The target was a DUF1128 domain-containing protein from Bacillaceae.

Target sequence: MDLSVKSGENVAFMLEQMQKQMQVVNSGVMKPEDYDIEQYDDLKDLHAYVMKKNHFSVRETEGIIQELSDLRKK

Starting binder sequence: SREAERLARNFAERMAREGLDIYLFRFLVGVFKRLIEKHGKDPEAERLLRELERLAKEEEPDEEEAIELMYRFLKEMGPRAARDFVSRLPQ

Here is the predicted structure of the unmutated complex.
């Protein structure tokens, strides 16, 4: 998947990967329709950070979820 | 503000001690973007953020420069924003 191409499919892909990596279940921030292309580069940076990590503490997970929530379109 | 400076200094010292890789740096610049949106902006904070964004695009940004710019940004944003930032830090 070429993430340099901004698309709705790549947004959904990044969110799915982050959800699996973080082992988050039923999170309200993992809905692709809540993000538009204006947030793409920021989401991509967040995705890269998440995918680098092997372990997530409760506090780390909460911080990343807060960032995802803040990235959603208003 | 003395509280903003203390929080900014504690953060900068932590980054110098633990290291600041490019993925963490880009994540933190993202957090700063949201902080300025949430807590308001002034010209100096906006200027510092633009410098941080430019530095974050480099493949191997200078760590000392990145840490100093983040310190100055947090100090400029004030105690409410600095406390908010600390609540979002990865552990």
């Amino acid at each position: 998947m070429d993430l340099s191409v901004k698309s709705g499919e790549n947004v959904a892909f990044m969110l799915e990967q982050m959800q699996k990596q973080m082992q988050v279940v039923n999170s309200g921030v993992m809905k692709p329709e809540d993000y538009d292309i204006e947030q793409y580069d920021d989401l991509k940076d967040l995705h890269a950070y998440v995918m680098k990590k092997n372990h997530f503490s409760v506090r780390e997970t909460e911080g990343i979820i807060q960032e995802l929530s803040d990235l959603r379109k208003k | 503000s003395r509280e903003a400076e203390r929080l900014a200094r504690n953060f900068a010292e932590r980054m110098a001690r633990e290291g600041l890789d490019i993925y963490l740096f880009r994540f933190l610049v993202g957090v700063f973007k949201r902080l300025i949106e949430k807590h308001g902006k002034d010209p100096e904070a906006e200027r510092l953020l633009r410098e941080l964004e430019r530095l974050a695009k480099e493949e191997e940004p200078d760590e000392e420069e990145a840490i100093e710019l983040m310190y100055r940004f947090l100090k400029e944003m004030g105690p409410r924003a600095a406390r908010d930032f600390v609540s979002r830090l990865p552990q």

All structures and binding outcomes described here were computed, and none was measured experimentally.

Round 1 changed the binder's tyrosine 23 to aspartate, and predicted affinity fell relative to the starting design, which served as the reference. From the binder's second helix, Tyr23 had packed against target residues Ala48, Tyr49 and Lys52. Asp23 stayed against Lys52 and formed a salt bridge with it, but reached neither Ala48 nor Tyr49. The new charge pair apparently did not make up for the surface the ring had covered.

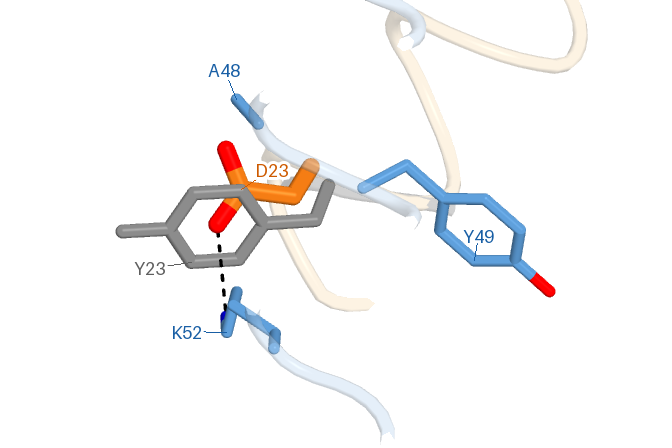
Tyrosine 23 to aspartate beside Ala48, Tyr49 and Lys52, with the old side chain in gray, the new one in orange and the target's residues in blue. Throughout, dashed lines are the polar contacts of just the one model drawn; only those that persist from model to model count as bonds in the text.

In round 2, mutating arginine 34 to glutamine caused a large fall in predicted affinity. Arg34, also on helix 2, had formed salt bridges with the target's Asp42 and Glu67 while lying against Asp70 and Leu71. The variant could not be placed on the target with confidence. Glutamine is shorter and neutral, so the result suggested that this acidic patch needed a long, positively charged partner.

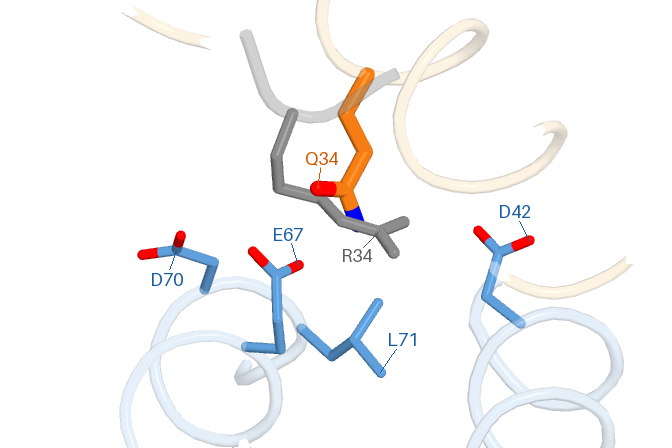
Arginine 34 to glutamine, shown with the target's Asp42, Glu67, Asp70 and Leu71.

Round 3 took glutamine 91 to asparagine and left predicted affinity essentially unchanged. This residue, in the loop at the binder's C-terminus, rested against the target's Arg59 in both versions. Shortening the amide side chain by one carbon seemed to matter little, and the reference was retained.

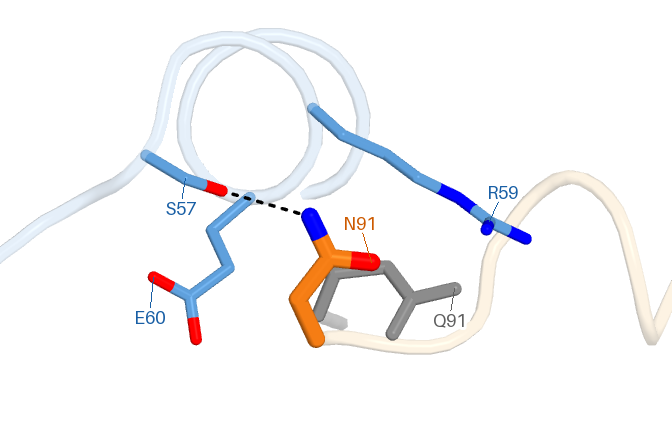
Glutamine 91 to asparagine near the target's Ser57, Arg59 and Glu60.

With arginine 88 to lysine in round 4, predicted affinity rose. On the binder's fifth helix, Arg88 had formed salt bridges with the target's Glu67 and Asp70. Lys88 kept the pairing with Asp70, gave up Glu67 and packed against Gln66, while the binder's Arg34 added packing to its salt bridge with Asp42. The slimmer lysine may have fitted this site better while preserving the positive charge. This variant became the reference.

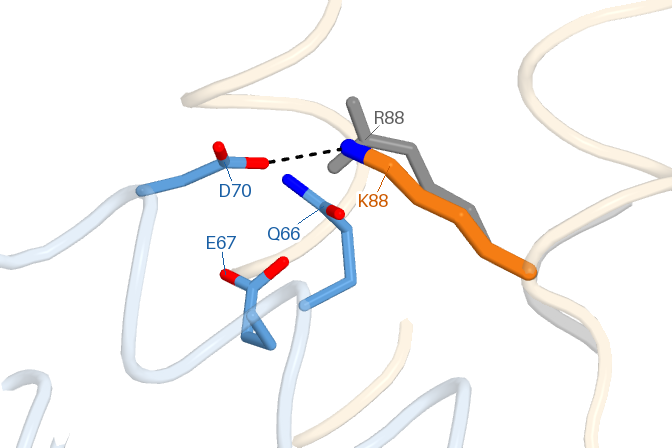
Arginine 88 to lysine, with target residues Gln66, Glu67 and Asp70.

Glutamine 91 to leucine, in round 5, made no appreciable difference to predicted affinity. Where Gln91 had packed against the target's Arg59, Leu91 was linked to it by a backbone hydrogen bond. With asparagine and leucine both tolerated, the identity of the terminal side chain appeared unimportant. The mutation was not carried forward.

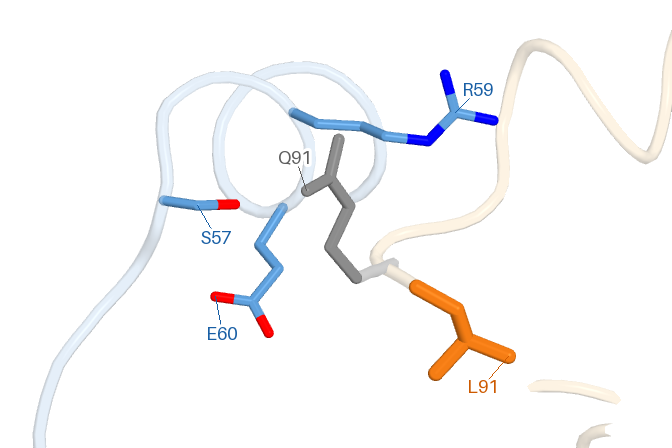
Glutamine 91 to leucine alongside the target's Ser57, Arg59 and Glu60.

Round 6 converted proline 90 to asparagine, and predicted affinity fell. In the reference, this loop proline sat against the target's Glu60, whereas Asn90 touched Arg59. The binder's Gln91 lost its own contact with Arg59, and Arg34 no longer packed on Asp42. Because proline restricts backbone motion, its removal may have loosened the tail of the binder.

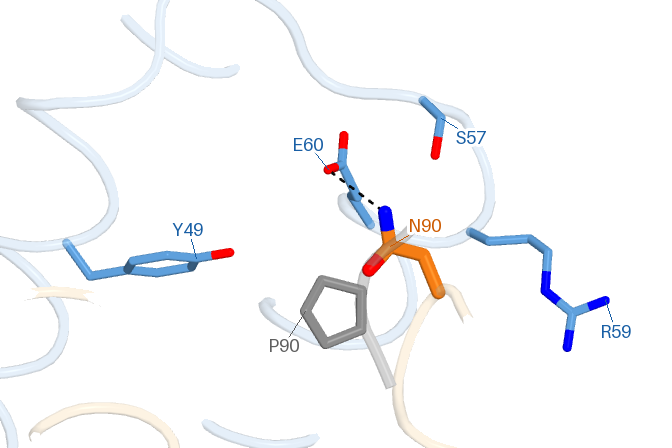
Proline 90 to asparagine, shown with Tyr49, Ser57, Arg59 and Glu60 of the target.

In round 7, valine 31 to tyrosine brought a steep fall in predicted affinity. Val31 lay on helix 2, between Phe27 and Arg34 on the same face, and packed against the target's Glu67. No reliable binding position emerged for the tyrosine variant. A likely reason was that the much larger side chain did not fit where the helix approached the target.

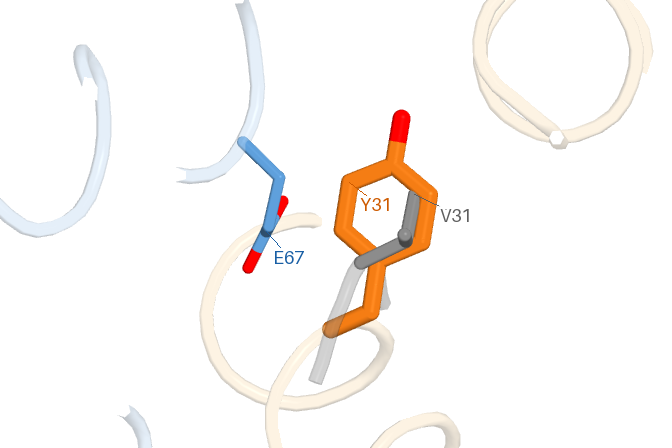
Valine 31 to tyrosine next to the target's Glu67.

Round 8 mutated arginine 34 to aspartate. Predicted affinity fell sharply, and the modelled complex was too uncertain to assign new contacts. The mutation removed the side chain that had bridged the target's Asp42 and Glu67 and lain against Asp70 and Leu71, and it introduced a negative charge likely to be repelled there. As with glutamine, the loss of arginine's charge and reach offered a plausible explanation.

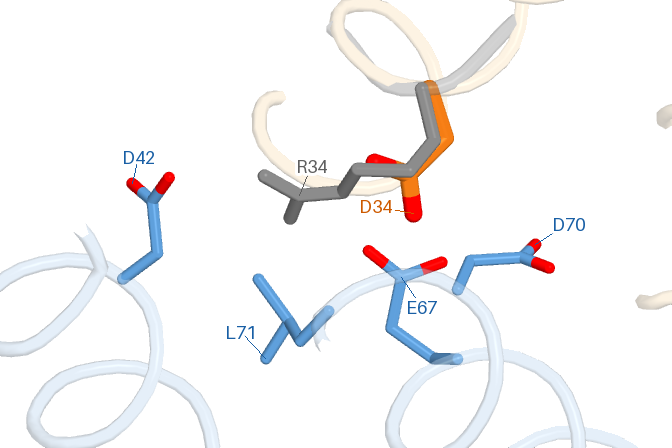
Arginine 34 to aspartate, laid onto the earlier design's pose, with the target's Asp42, Glu67, Asp70 and Leu71.

Tyrosine 23 to aspartate returned in round 9, now in the Lys88 reference, and again predicted affinity fell. Asp23 formed a salt bridge with the target's Lys52 but gave up the ring's packing on Ala48 and Tyr49. The binder's Asp21 also paired with Lys52, while Arg34 lost its packing on Asp42. Even this additional charge pairing did not seem to compensate for the missing aromatic surface.

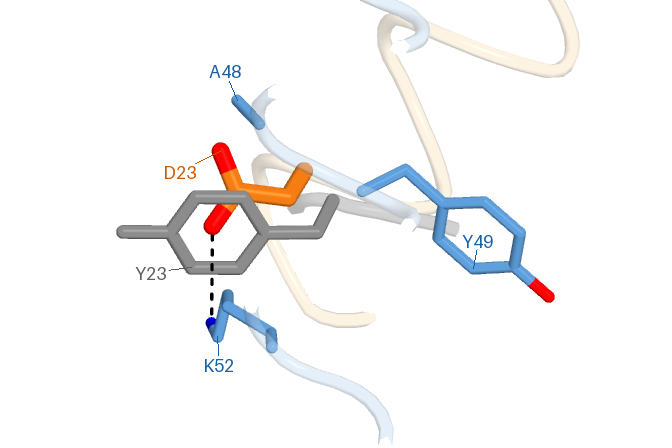
Tyrosine 23 to aspartate in the Lys88 design, with target residues Ala48, Tyr49 and Lys52.

In round 10, phenylalanine 27 to lysine produced a large fall in predicted affinity. Phe27 projected from helix 2 onto the target's Leu46, Tyr49 and Glu67, and the lysine variant had no dependable docked structure. Although lysine could in principle pair with Glu67, a flexible, charged chain was probably a poor substitute for a flat ring against the leucine and tyrosine.

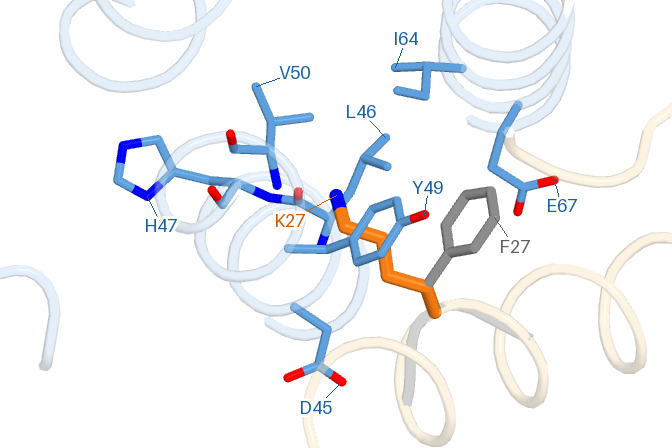
Phenylalanine 27 to lysine, laid onto the earlier design's pose, among target residues including Leu46, Tyr49, Ile64 and Glu67.

Round 11 changed phenylalanine 27 to isoleucine, and predicted affinity dropped steeply. The way this variant would sit on the target remained unresolved. Isoleucine is hydrophobic, but it is shorter than phenylalanine and branches close to the backbone. The site formed by the target's Leu46, Tyr49 and Glu67 therefore seemed to require the shape and reach of an aromatic ring as well as a nonpolar surface.

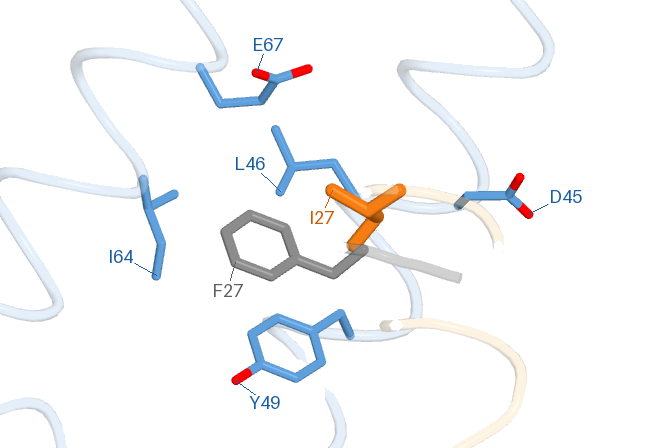
Phenylalanine 27 to isoleucine, with the target's Asp45, Leu46, Tyr49, Ile64 and Glu67.

When round 12 replaced lysine 33 with leucine, predicted affinity fell by a wide margin. Lys33, on helix 2, had formed a salt bridge with the target's Asp42, and the leucine variant gave no trustworthy complex. Leucine cannot pair with a carboxylate, so the lysine's charge was probably important, even though the binder's Arg34 engaged the same aspartate.

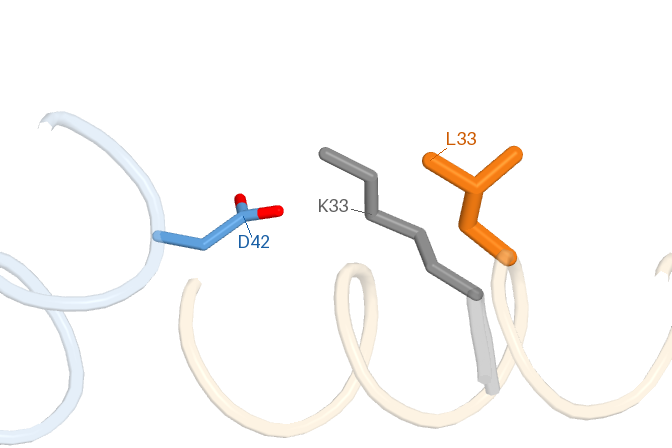
Lysine 33 to leucine beside the target's Asp42.

Round 13, valine 31 to phenylalanine, also ended in a large fall in predicted affinity. The valine's close fit against the target's Glu67 gave way to a complex that could not be modelled confidently. Since phenylalanine lacks tyrosine's hydroxyl and fared similarly, bulk was the more likely problem for both.

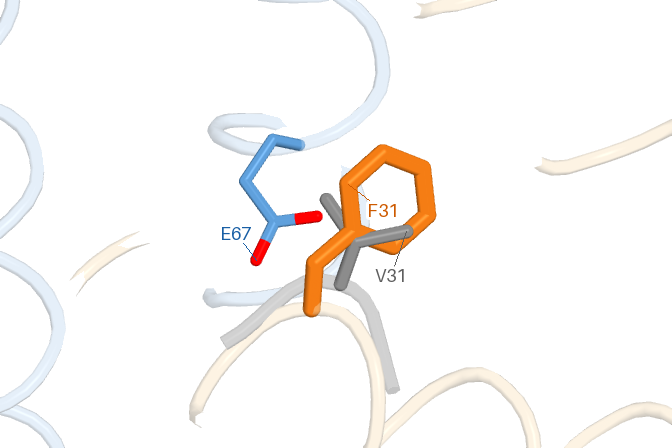
Valine 31 to phenylalanine, shown with Glu67 of the target.

In round 14, valine 31 to lysine made predicted affinity fall sharply. Lys31 preserved the valine's packing on the target's Glu67 and added a salt bridge to it. Elsewhere, however, the binder's Lys88 lost its salt bridge with Asp70, and Arg34 stopped packing against Asp42. Every replacement tested at position 31 was larger than valine, which suggested that space was limited and that even a complementary charge could disturb neighbouring interactions.

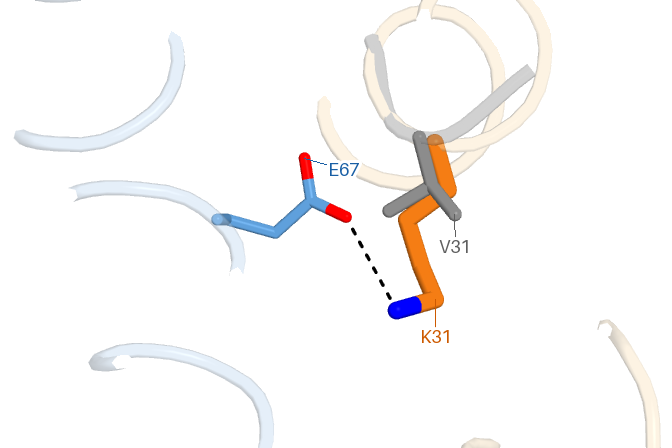
Valine 31 to lysine against the target's Glu67.

Round 15 changed phenylalanine 27 to tyrosine, and predicted affinity rose substantially. The ring remained on the target's Leu46 and Tyr49 but now touched Ile64 in place of Glu67. The binder's Lys38 gained a salt bridge with Asp70, while the packing of Arg34 on Asp42 and of Gln91 on Arg59 was lost. Tyrosine may have preserved the aromatic fit while seating the helix more favourably, although no hydrogen bond from its hydroxyl was identified. The variant, carrying Tyr27 and Lys88, became the reference.

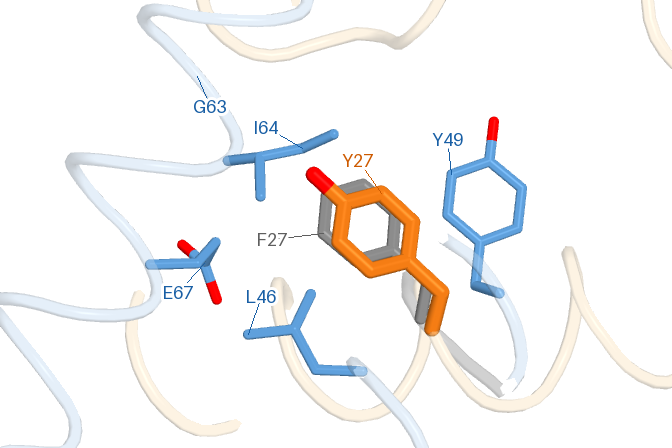
Phenylalanine 27 to tyrosine, with target residues Leu46, Tyr49, Gly63, Ile64 and Glu67.

Round 16 applied tyrosine 23 to aspartate to this new reference, and the fall in predicted affinity was large. As before, Asp23 contacted the target's Lys52 and formed a salt bridge with it, leaving behind Ala48 and Tyr49. The exchange was thus unfavourable in every background tested, though the contacts did not explain why it cost more here.

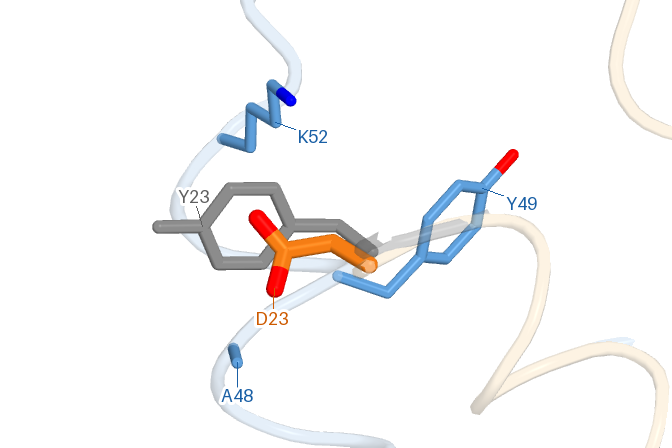
Tyrosine 23 to aspartate in the Tyr27 design, near the target's Ala48, Tyr49 and Lys52.

In round 17, tyrosine 27 to glutamate sent predicted affinity down steeply. Tyr27 had packed against the target's Leu46, Tyr49 and Ile64, whereas the glutamate variant found no convincing placement. The mutation removed the ring and would have put a carboxylate on a largely nonpolar patch near the target's Glu67, and either change could have contributed.

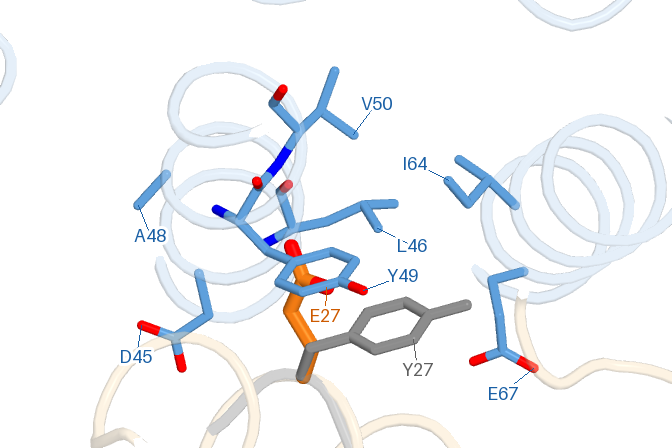
Tyrosine 27 to glutamate, laid onto the earlier design's pose, with target residues including Leu46, Tyr49, Ile64 and Glu67.

Tyrosine 27 to glutamine, in round 18, likewise gave a large fall in predicted affinity. With the ring gone from the target's Leu46, Tyr49 and Ile64, the binder's position was again uncertain. Glutamine is neutral, so charge alone could not account for the losses at this position. What lysine, isoleucine, glutamate and glutamine had in common was the absence of an aromatic ring.

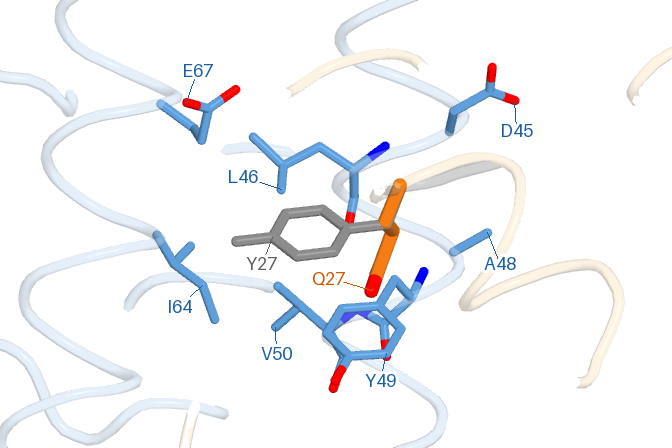
Tyrosine 27 to glutamine, laid onto the earlier design's pose, among the target's Leu46, Tyr49, Ile64, Glu67 and nearby residues.

Round 19 mutated histidine 39 to tyrosine, and predicted affinity rose. Neither side chain at this helix 2 position made a persistent contact with the target. The binder's Tyr27 lost its packing on Ile64, and Val86 lost its backbone hydrogen bond to Arg59, so the contacts did not explain the gain. An indirect effect on the binder's own structure was possible. The variant became the reference.

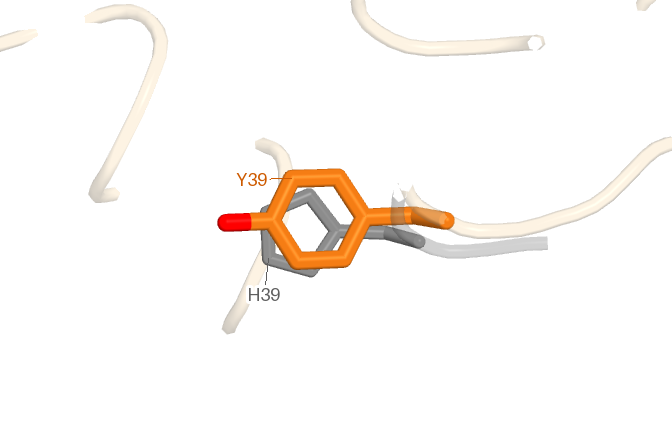
Histidine 39 to tyrosine, with no target residue close enough to be drawn.

That variant was the best design overall, combining arginine 88 to lysine, phenylalanine 27 to tyrosine and histidine 39 to tyrosine. Its predicted affinity was far above that of the starting design, and its interface was modelled with confidence.

Final binder sequence: SREAERLARNFAERMAREGLDIYLFRYLVGVFKRLIEKYGKDPEAERLLRELERLAKEEEPDEEEAIELMYRFLKEMGPRAARDFVSKLPQ

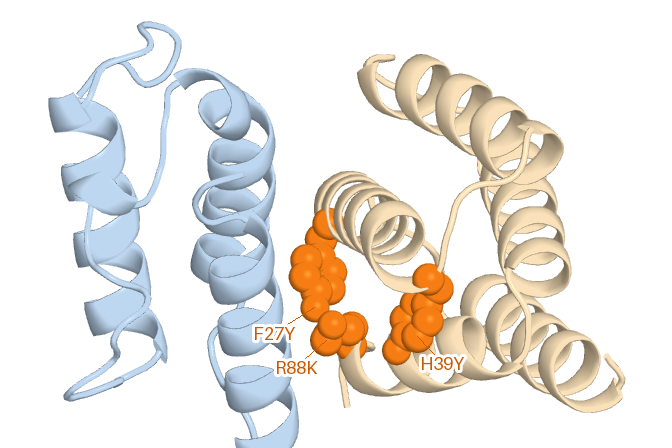
The whole final complex, with the target in pale blue, the binder in pale orange and the side chains that differ from the start as orange spheres.

Taken together, the predictions favoured a binder whose second helix presented aromatic rings to the target's nonpolar surface and positive charges to its acidic residues. Position 27, against the target's Leu46 and Tyr49, called for an aromatic side chain, with tyrosine well ahead of phenylalanine. At position 23, tyrosine, which lay on the target's Ala48 and Lys52 in the final model, was consistently preferred to aspartate. Position 31 favoured the small valine against Glu67. The binder's Leu24 and Arg26 also packed on the target, at Tyr49 and Asp45 respectively, but were not varied.

Across the acidic surface, the predictions favoured keeping the binder's Lys33, paired with Asp42, and Arg34, paired with Glu67 and lying against Asp70 and Leu71. Lysine was preferred to arginine at position 88, where it ultimately formed a salt bridge with the target's Glu67 and packed on Gly63 and Gln66. Salt bridges from the binder's Glu37 and Lys38 to the target's Lys74 and Asp70, respectively, were present but not tested directly. Proline was preferred to asparagine at position 90, position 91 tolerated either substitution tried, and Tyr39 helped without steady contact with the target.

The predictions argued against removing the ring at position 23 or 27, enlarging position 31, or losing the positive charge at position 33 or 34. They also cautioned against judging a mutation by a new salt bridge alone, since Asp23 and Lys31 each formed one while predicted affinity fell.